# A minibinder against a Bacteroidota toxin

The target was a toxin from Bacteroidota, or possibly one domain of it.

Target sequence: MVSYKFTKEAILDLSEIWNYTIETWSEKQADKYYGLIINECNLLAKSPELGRSYFEVYPGLFGQKIAKHIIFYRRLDHSTIEIARILHEIRDLNNELNPTKQ

Starting design, a 75-residue minibinder: MKERFKLLKFLKELEKELKKRGGDSKEAKEILEYLIKELEKNPKKVKMSKRLFQLVYNQYFEEFIKVTKKKAKKQ

Computed backbone of the complex, before any changes:
Amino acid sequence: MVSYKFTKEAILDLSEIWNYTIETWSEKQADKYYGLIINECNLLAKSPELGRSYFEVYPGLFGQKIAKHIIFYRRLDHSTIEIARILHEIRDLNNELNPTKQ
Amino acid sequence: MKERFKLLKFLKELEKELKKRGGDSKEAKEILEYLIKELEKNPKKVKMSKRLFQLVYNQYFEEFIKVTKKKAKKQ
């Protein structure tokens, strides 16, 4: 059986996504988008090779686009992935991938 | 409103048990504290808090909650 785990940071990322979505659209839309993200995490746990390599950012890091976000994860072992962050592809990626260098 | 109060009560009881037991993950405590604070600040976040707790349930809290539920629910 394959599984996924969330870091504290990834849980906070999900909360922020929900908060933004409810402020901009509605709670119904926030719940729907949450489900979309969780479904993608479940798929990645079953097929972790689907993501692209982000090894230049962090050793062993993978990323998978879903809608406007990228799910960043790494493999913990043969049956478990760790969801490290869930970042907006435009807004958050500029800050998180290059935090110290320009 | 009534669901918010029930969820808050449950999360606060869980927080007490985690602090009393000691040795649980720092992340579990921090996630729980975050969820409690968000729910106290904003009653509209009941669904979000419930979803996020359910998401981490197996990872951080499953065994602990089973013991707690036995004491509270099936007494």

The site on the toxin was mostly helical, with a strand contributing Lys5 and Phe6. Phe6, Ile11, Leu12, Leu14, Trp18, Tyr34 and Ile38 offered nonpolar surface, while Lys8, Ser15, Asn19, Glu27 and Asp31 offered charges and hydrogen bonds. The binder met this site with its second and third helices and the loop between them.

Structures and effects on binding alike were computed, not measured, each effect being judged from a modelled interface. Every mutant was made from, and compared with, the running best, initially the starting design.

1. E30D shortened binder Glu30, which lay against target Lys8 and formed a salt bridge with it. In the running best, the mutation seemed inconsequential for predicted binding, and it was not kept. Asp30 gave up the packing but retained the salt bridge, suggesting that the shorter acid reached far enough.

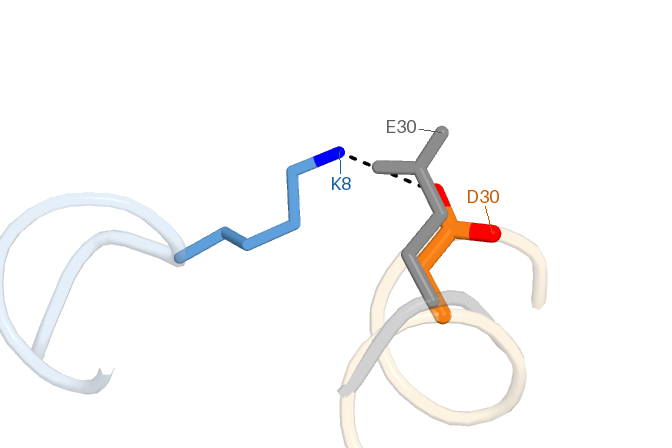
E30D beside target Lys8, with the old side chain in gray, the new one in orange and the target residue in blue. In every panel, a dashed line is a polar contact in that particular model; some don't hold up in repeat predictions, and the text doesn't count them.

2. Y34N replaced binder Tyr34, which rested on target Leu12 and Ser15 and hydrogen-bonded to the serine. What it produced was weaker predicted binding. Asn34 still touched Leu12 but lost Ser15 altogether, probably because a small amide could not span the surface that the ring had covered.

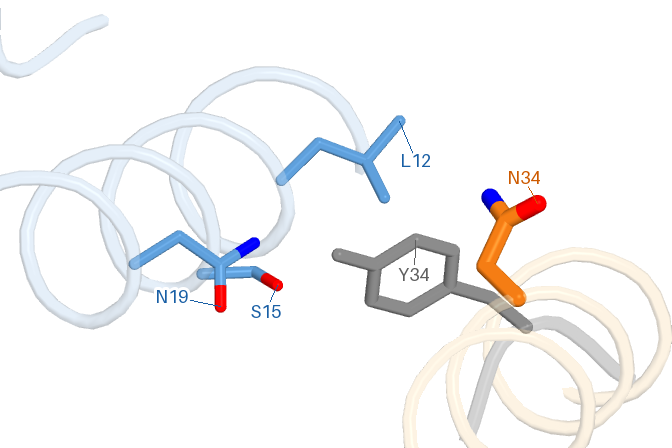
Y34N with target Leu12, Ser15 and Asn19.

3. L52S altered binder Leu52, which sat in the third helix against target Leu14 and Ser15. The mutant behaved in the model as a severely compromised binder and could not be placed reliably on the toxin. A small hydroxyl side chain presumably left nonpolar surface uncovered.

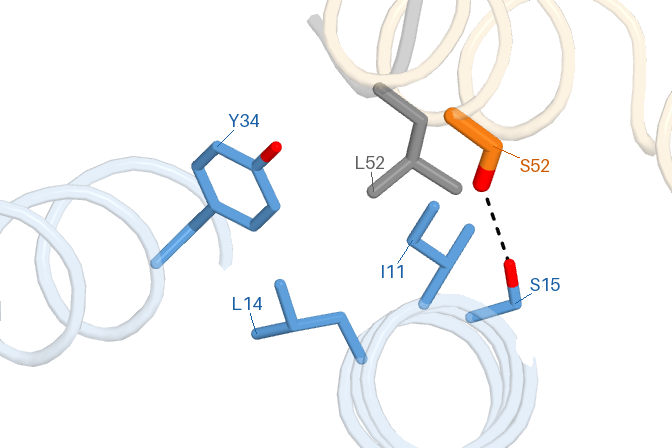
L52S with target Ile11, Leu14, Ser15 and Tyr34.

4. K44R changed binder Lys44, a loop residue that only grazed target Glu27. Binding was predicted to persist unchanged, and the lysine stayed. Arg44 merely brushed target Ile22 and Glu27, consistent with a peripheral position where either base would serve.

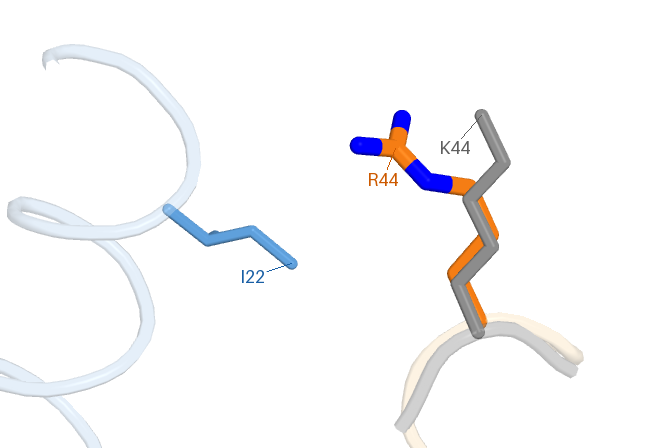
K44R near target Ile22.

5. Y34W, R51W and L52M came together. Binder Tyr34 had touched target Leu12 and Ser15, and binder Leu52 target Leu14 and Ser15; binder Arg51 had lain along target Trp18 and Tyr34 and paired with Asp31. The modelled grip loosened. All three replacements kept their packing partners, but the hydrogen bond from position 34 and the salt bridge from position 51 disappeared. Bulk may have been a poor substitute for these polar bonds, though no single mutation could be blamed.

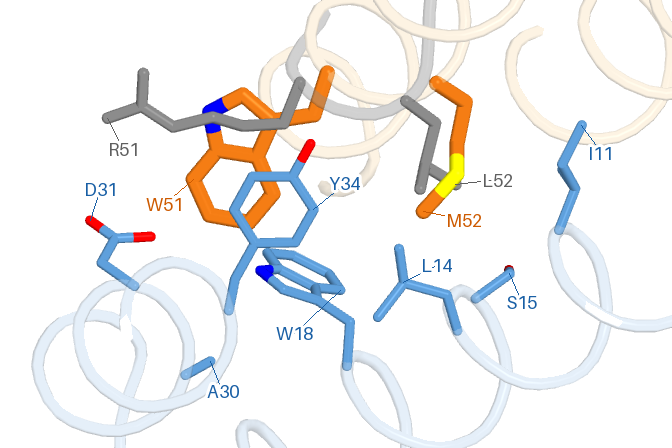
R51W and L52M with target Leu14, Ser15, Trp18, Asp31 and Tyr34.

6. L52Q put glutamine in place of the binder leucine that lay on target Leu14 and Ser15. It seemed strongly unfavorable to predicted binding, and no dependable bound arrangement emerged. Since glutamine is near leucine in size yet fared like serine, polarity was the likelier fault.

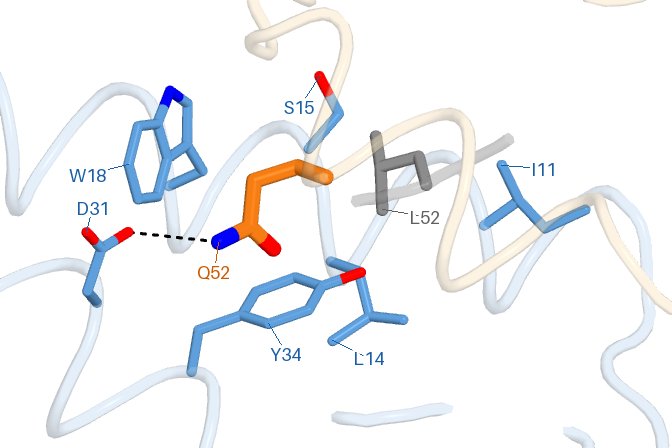
L52Q among target Ile11, Leu14, Ser15, Trp18 and Tyr34.

7. E38Q neutralized binder Glu38, a second-helix residue in marginal contact with target Asn19. What resulted was weaker predicted binding. Gln38 touched Asn19 just as lightly, and binder Leu55 and Val56 lost their packing on target Ile38 and Ile11. The same losses had accompanied E30D without penalty, so the contacts did not explain the result.

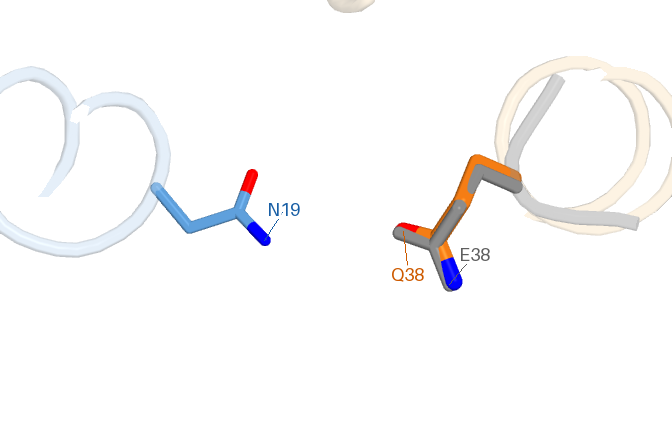
E38Q beside target Asn19.

8. I31L, K45A and L55N were combined. Binder Ile31 had leaned on target Lys8, binder Lys45 had hydrogen-bonded to target Asn19, and binder Leu55 had nestled among target Phe6, Ile11 and Ile38. The mutant behaved computationally as a greatly compromised binder, with no trustworthy placement on the toxin. An amide facing that hydrophobic cluster was a plausible cause, but its effect was not isolated.

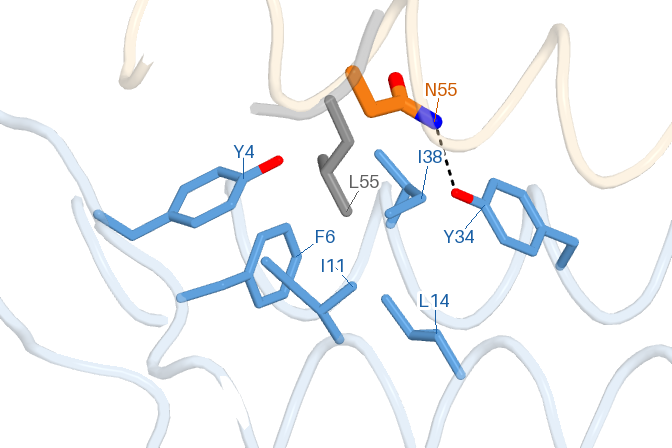
L55N with target Phe6, Ile11, Leu14, Tyr34 and Ile38.

9. V56A trimmed binder Val56, which pressed on target Ile11 from the third helix. For this mutant, binding was predicted to improve, and it became the running best. Ala56 scarcely reached Ile11, and contacts shifted elsewhere. Binder Glu27 met target Lys8, binder Met48 moved from target Ser15 to Leu14, and binder Lys47 traded packing on target Trp18 and Asp31 for a salt bridge with target Glu27. The small, helix-favoring alanine may have let the helices settle better.

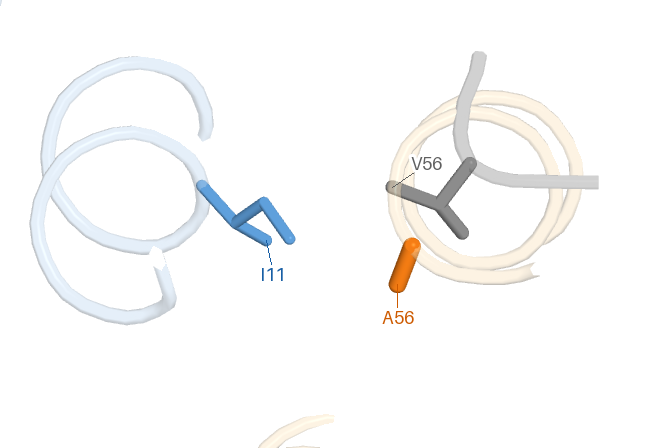
V56A beside target Ile11.

10. S49V changed binder Ser49, a third-helix residue with no lasting target contact. The predicted grip tightened, and the mutation was carried forward with V56A. Val49 also stayed off the target, but binder Lys47 now lay against target Trp18, Glu27 and Asp31, losing its bridge to Glu27, while binder Met48 left target Leu14 and Tyr34. The benefit was presumably indirect, perhaps through packing within the binder.

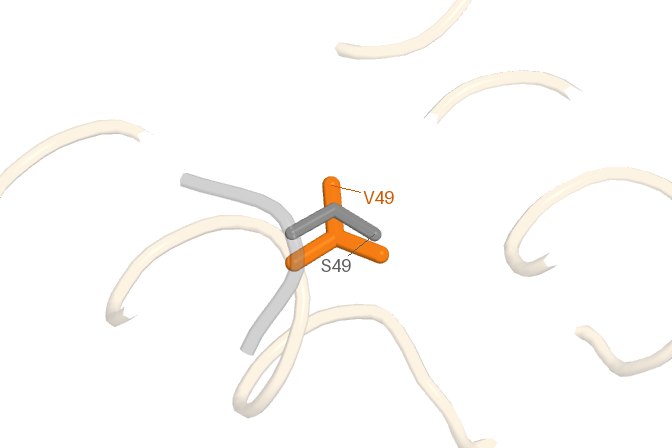
S49V, with no target residue close enough to be drawn.

11. S25N, Y34H and V46L were introduced together. Of the old binder residues, only Tyr34 steadily touched the target, at Leu12 and Ser15. The combination seemed favorable to predicted binding, and all three mutations entered the running best. His34 preserved both the packing and the hydrogen bond to Ser15, as suits a compact polar ring. Binder Asn25 and Leu46 made no regular target contact, while binder Ile31 gained target Ile11. The improvement could not be assigned to any one mutation.

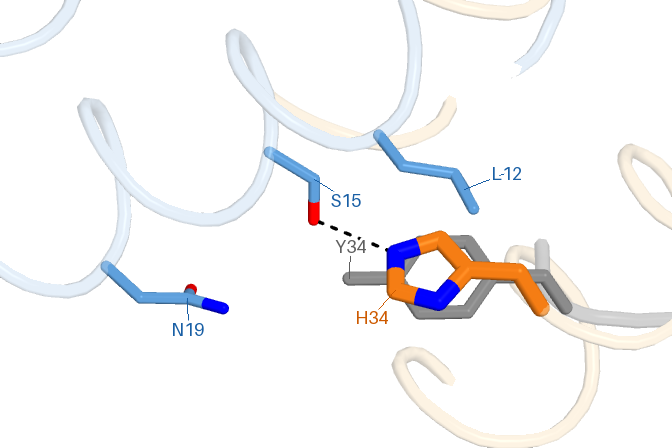
Y34H with target Leu12, Ser15 and Asn19.

12. R51K replaced binder Arg51, which lay on target Trp18 and Tyr34, with a salt bridge to Asp31 and a backbone hydrogen bond to that tyrosine. What it produced was unaltered predicted binding, so arginine remained. Lys51 reproduced every interaction, suggesting that a long side chain with a positive tip was sufficient.

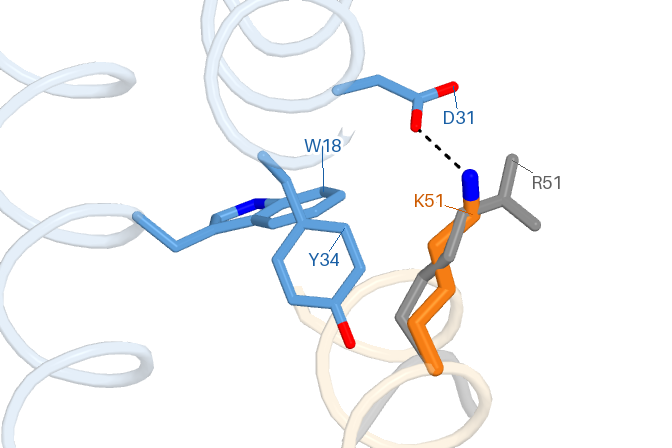
R51K with target Trp18, Asp31 and Tyr34.

13. F5K replaced binder Phe5, a first-helix residue without a persistent target contact. The mutant behaved in the model as the equal of the running best and was not adopted. The new lysine likewise lay away from the toxin, which probably accounted for the tolerance.

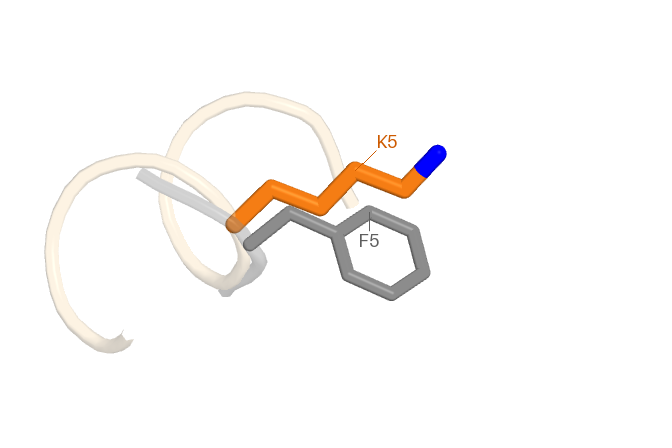
F5K, with no target residue near enough to appear.

14. K47F, R51K and Q59E all fell in the third helix. Binder Lys47 and Arg51 had each touched target Trp18 and paired with Asp31, while binder Gln59 had rested on target Lys5 and hydrogen-bonded to the backbone of Phe6. Binding was predicted to deteriorate. Phe47 and Lys51 kept their packing, but neither formed a salt bridge with Asp31, and Glu59 exchanged the backbone bond for a salt bridge with Lys5. Because R51K alone had been tolerated, the cost probably arose from the other mutations or from the combination.

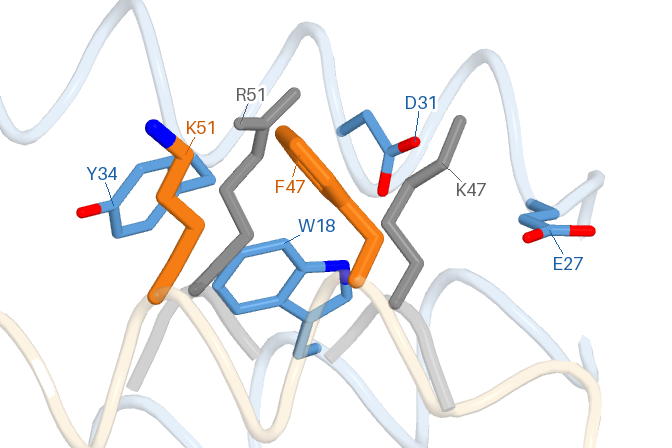
R51K and K47F with target Trp18, Glu27, Asp31 and Tyr34.

15. K45N, R51L and L52D were made at once. Binder Lys45 had bonded to target Asn19, binder Arg51 had engaged target Trp18, Asp31 and Tyr34, and binder Leu52 by now touched target Tyr34 as well as Leu14 and Ser15. The computed grip loosened. Asn45 hydrogen-bonded to Trp18 and Asn19, Leu51 kept only Tyr34, and Asp52 left Leu14 for target Ile11 while hydrogen-bonding to Ser15 and Tyr34. The new bonds apparently did not repay the lost salt bridge and the cost of a charge in nonpolar surroundings.

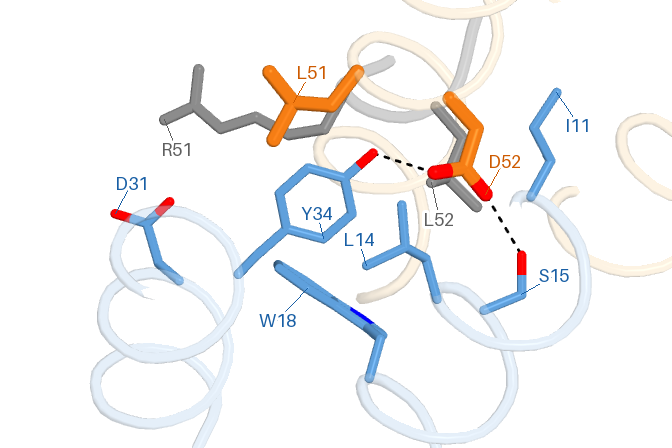
L52D and R51L with target Ile11, Leu14, Ser15, Trp18, Asp31 and Tyr34.

16. K45Y, K47L and A56D replaced binder Lys45, bonded to target Asn19; binder Lys47, against target Trp18 and Asp31; and binder Ala56, just within reach of target Ile11. Together they seemed strongly unfavorable to predicted binding. Tyr45 lay on target Asn19 and Ile22 without the hydrogen bond, Leu47 lay on target Trp18, Glu27 and Asp31 without the salt bridge, and Asp56 pressed against Ile11. Hydrocarbon now faced acids and an acid faced hydrocarbon, and either mismatch may have contributed.

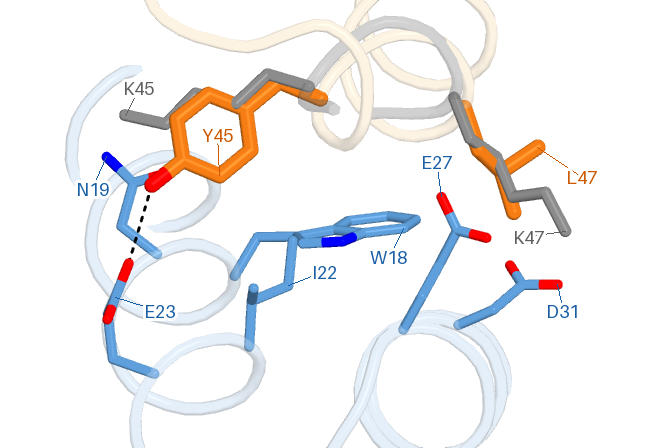
K47L and K45Y with target Trp18, Asn19, Ile22, Glu27 and Asp31.

17. M48Y, L52N and Q59V altered binder Met48, on target Ser15 and Trp18; binder Leu52, on target Leu14, Ser15 and Tyr34; and binder Gln59, on target Lys5 and Phe6. What they produced was much weaker predicted binding. Tyr48 touched target Trp18 and Ile22 and hydrogen-bonded to Asp31, Asn52 abandoned the leucine's partners for target Ile11 and its backbone, and Val59 lost the bond to Phe6. The result matched the other polar replacements at position 52, although the accompanying mutations may have shared the cost.

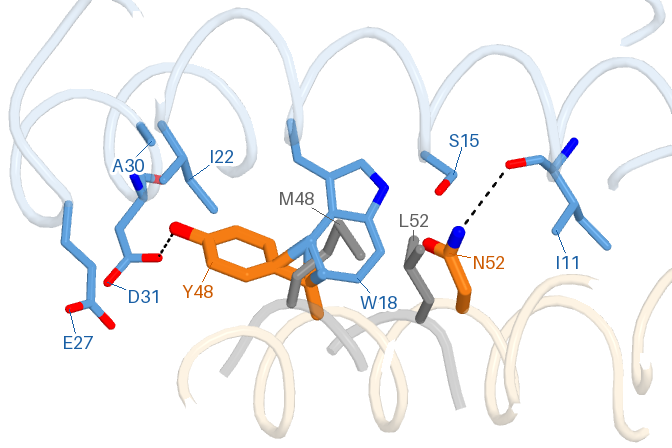
L52N and M48Y with target Ile11, Ser15, Trp18, Ile22 and Asp31.

18. E27D shortened binder Glu27, which leaned on target Lys8 from the second helix. The mutant behaved in the prediction as a binder equivalent to the running best, which stayed unchanged. Asp27 maintained the contact, so either acid appeared adequate beside the lysine.

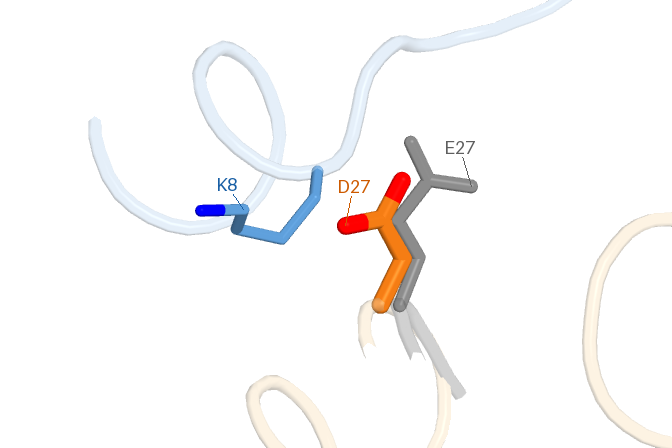
E27D beside target Lys8.

19. E30W, K47L and M48W replaced binder Glu30 and Lys47, the salt-bridge partners of target Lys8 and Asp31, and binder Met48, which lay on target Ser15 and Trp18. Binding was predicted to deteriorate sharply. Trp30 covered target Lys8 and Leu12, Leu47 met target Glu27 and Asp31, and Trp48 spread over target Leu14, Ser15, Trp18 and Tyr34. Both salt bridges vanished, and binder Arg51 and Leu52 lost target Trp18 and Tyr34, respectively. Lost charge pairing and crowding were both plausible causes.

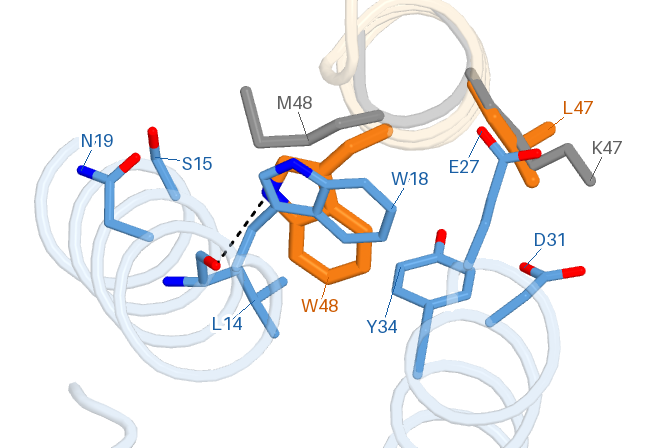
M48W and K47L with target Leu14, Ser15, Trp18, Glu27, Asp31 and Tyr34.

The best design overall was mutant 11, which carried S25N, Y34H, V46L, S49V and V56A. It was predicted to bind far better than the starting design, and its interface was modelled with confidence.

Final sequence: MKERFKLLKFLKELEKELKKRGGDNKEAKEILEHLIKELEKNPKKLKMVKRLFQLAYNQYFEEFIKVTKKKAKKQ

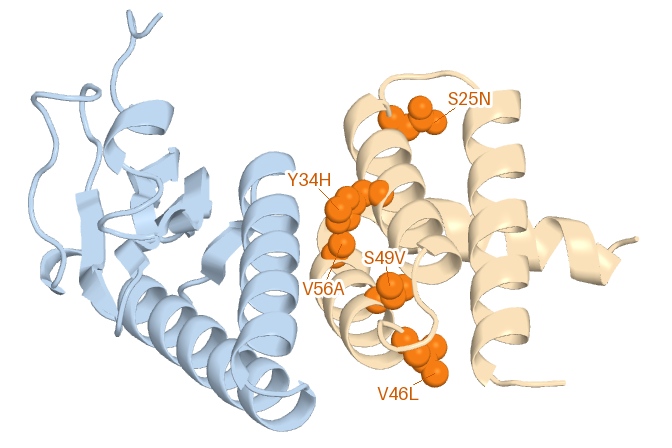
The final complex, with the target in pale blue, the binder in pale orange and the side chains that differ from the start as orange spheres.

The predictions favored a binder that met the toxin's nonpolar surface with aliphatic side chains. The clearest case was binder Leu52, against target Leu14, Ser15 and Tyr34, where every mutant bearing a polar replacement lost ground. Binder Leu55, on target Phe6 and Ile38, and binder Met48, on target Ser15 and Trp18, appeared to play similar roles, though they were changed only in combinations. Alanine was preferred to valine at binder position 56, and valine to serine at position 49, away from the target.

Around this core, the predictions favored matched polar partners: long, positive side chains at binder positions 47 and 51 for target Asp31, an acid at position 30 for target Lys8, and a hydrogen-bonding ring, histidine or tyrosine, at position 34 for target Leu12 and Ser15. Glutamate was preferred to glutamine at binder position 38. In the final model, binder Glu38 and Lys45 hydrogen-bonded to target Asn19, and binder Gln59 and Tyr60 to the target backbone at Phe6, with Tyr60 also reaching that of Lys8. The predictions argued most firmly against polarity at binder position 52 and, on the evidence of combined mutations, against polar residues at 55 and 56 or trading salt bridges for hydrophobic bulk.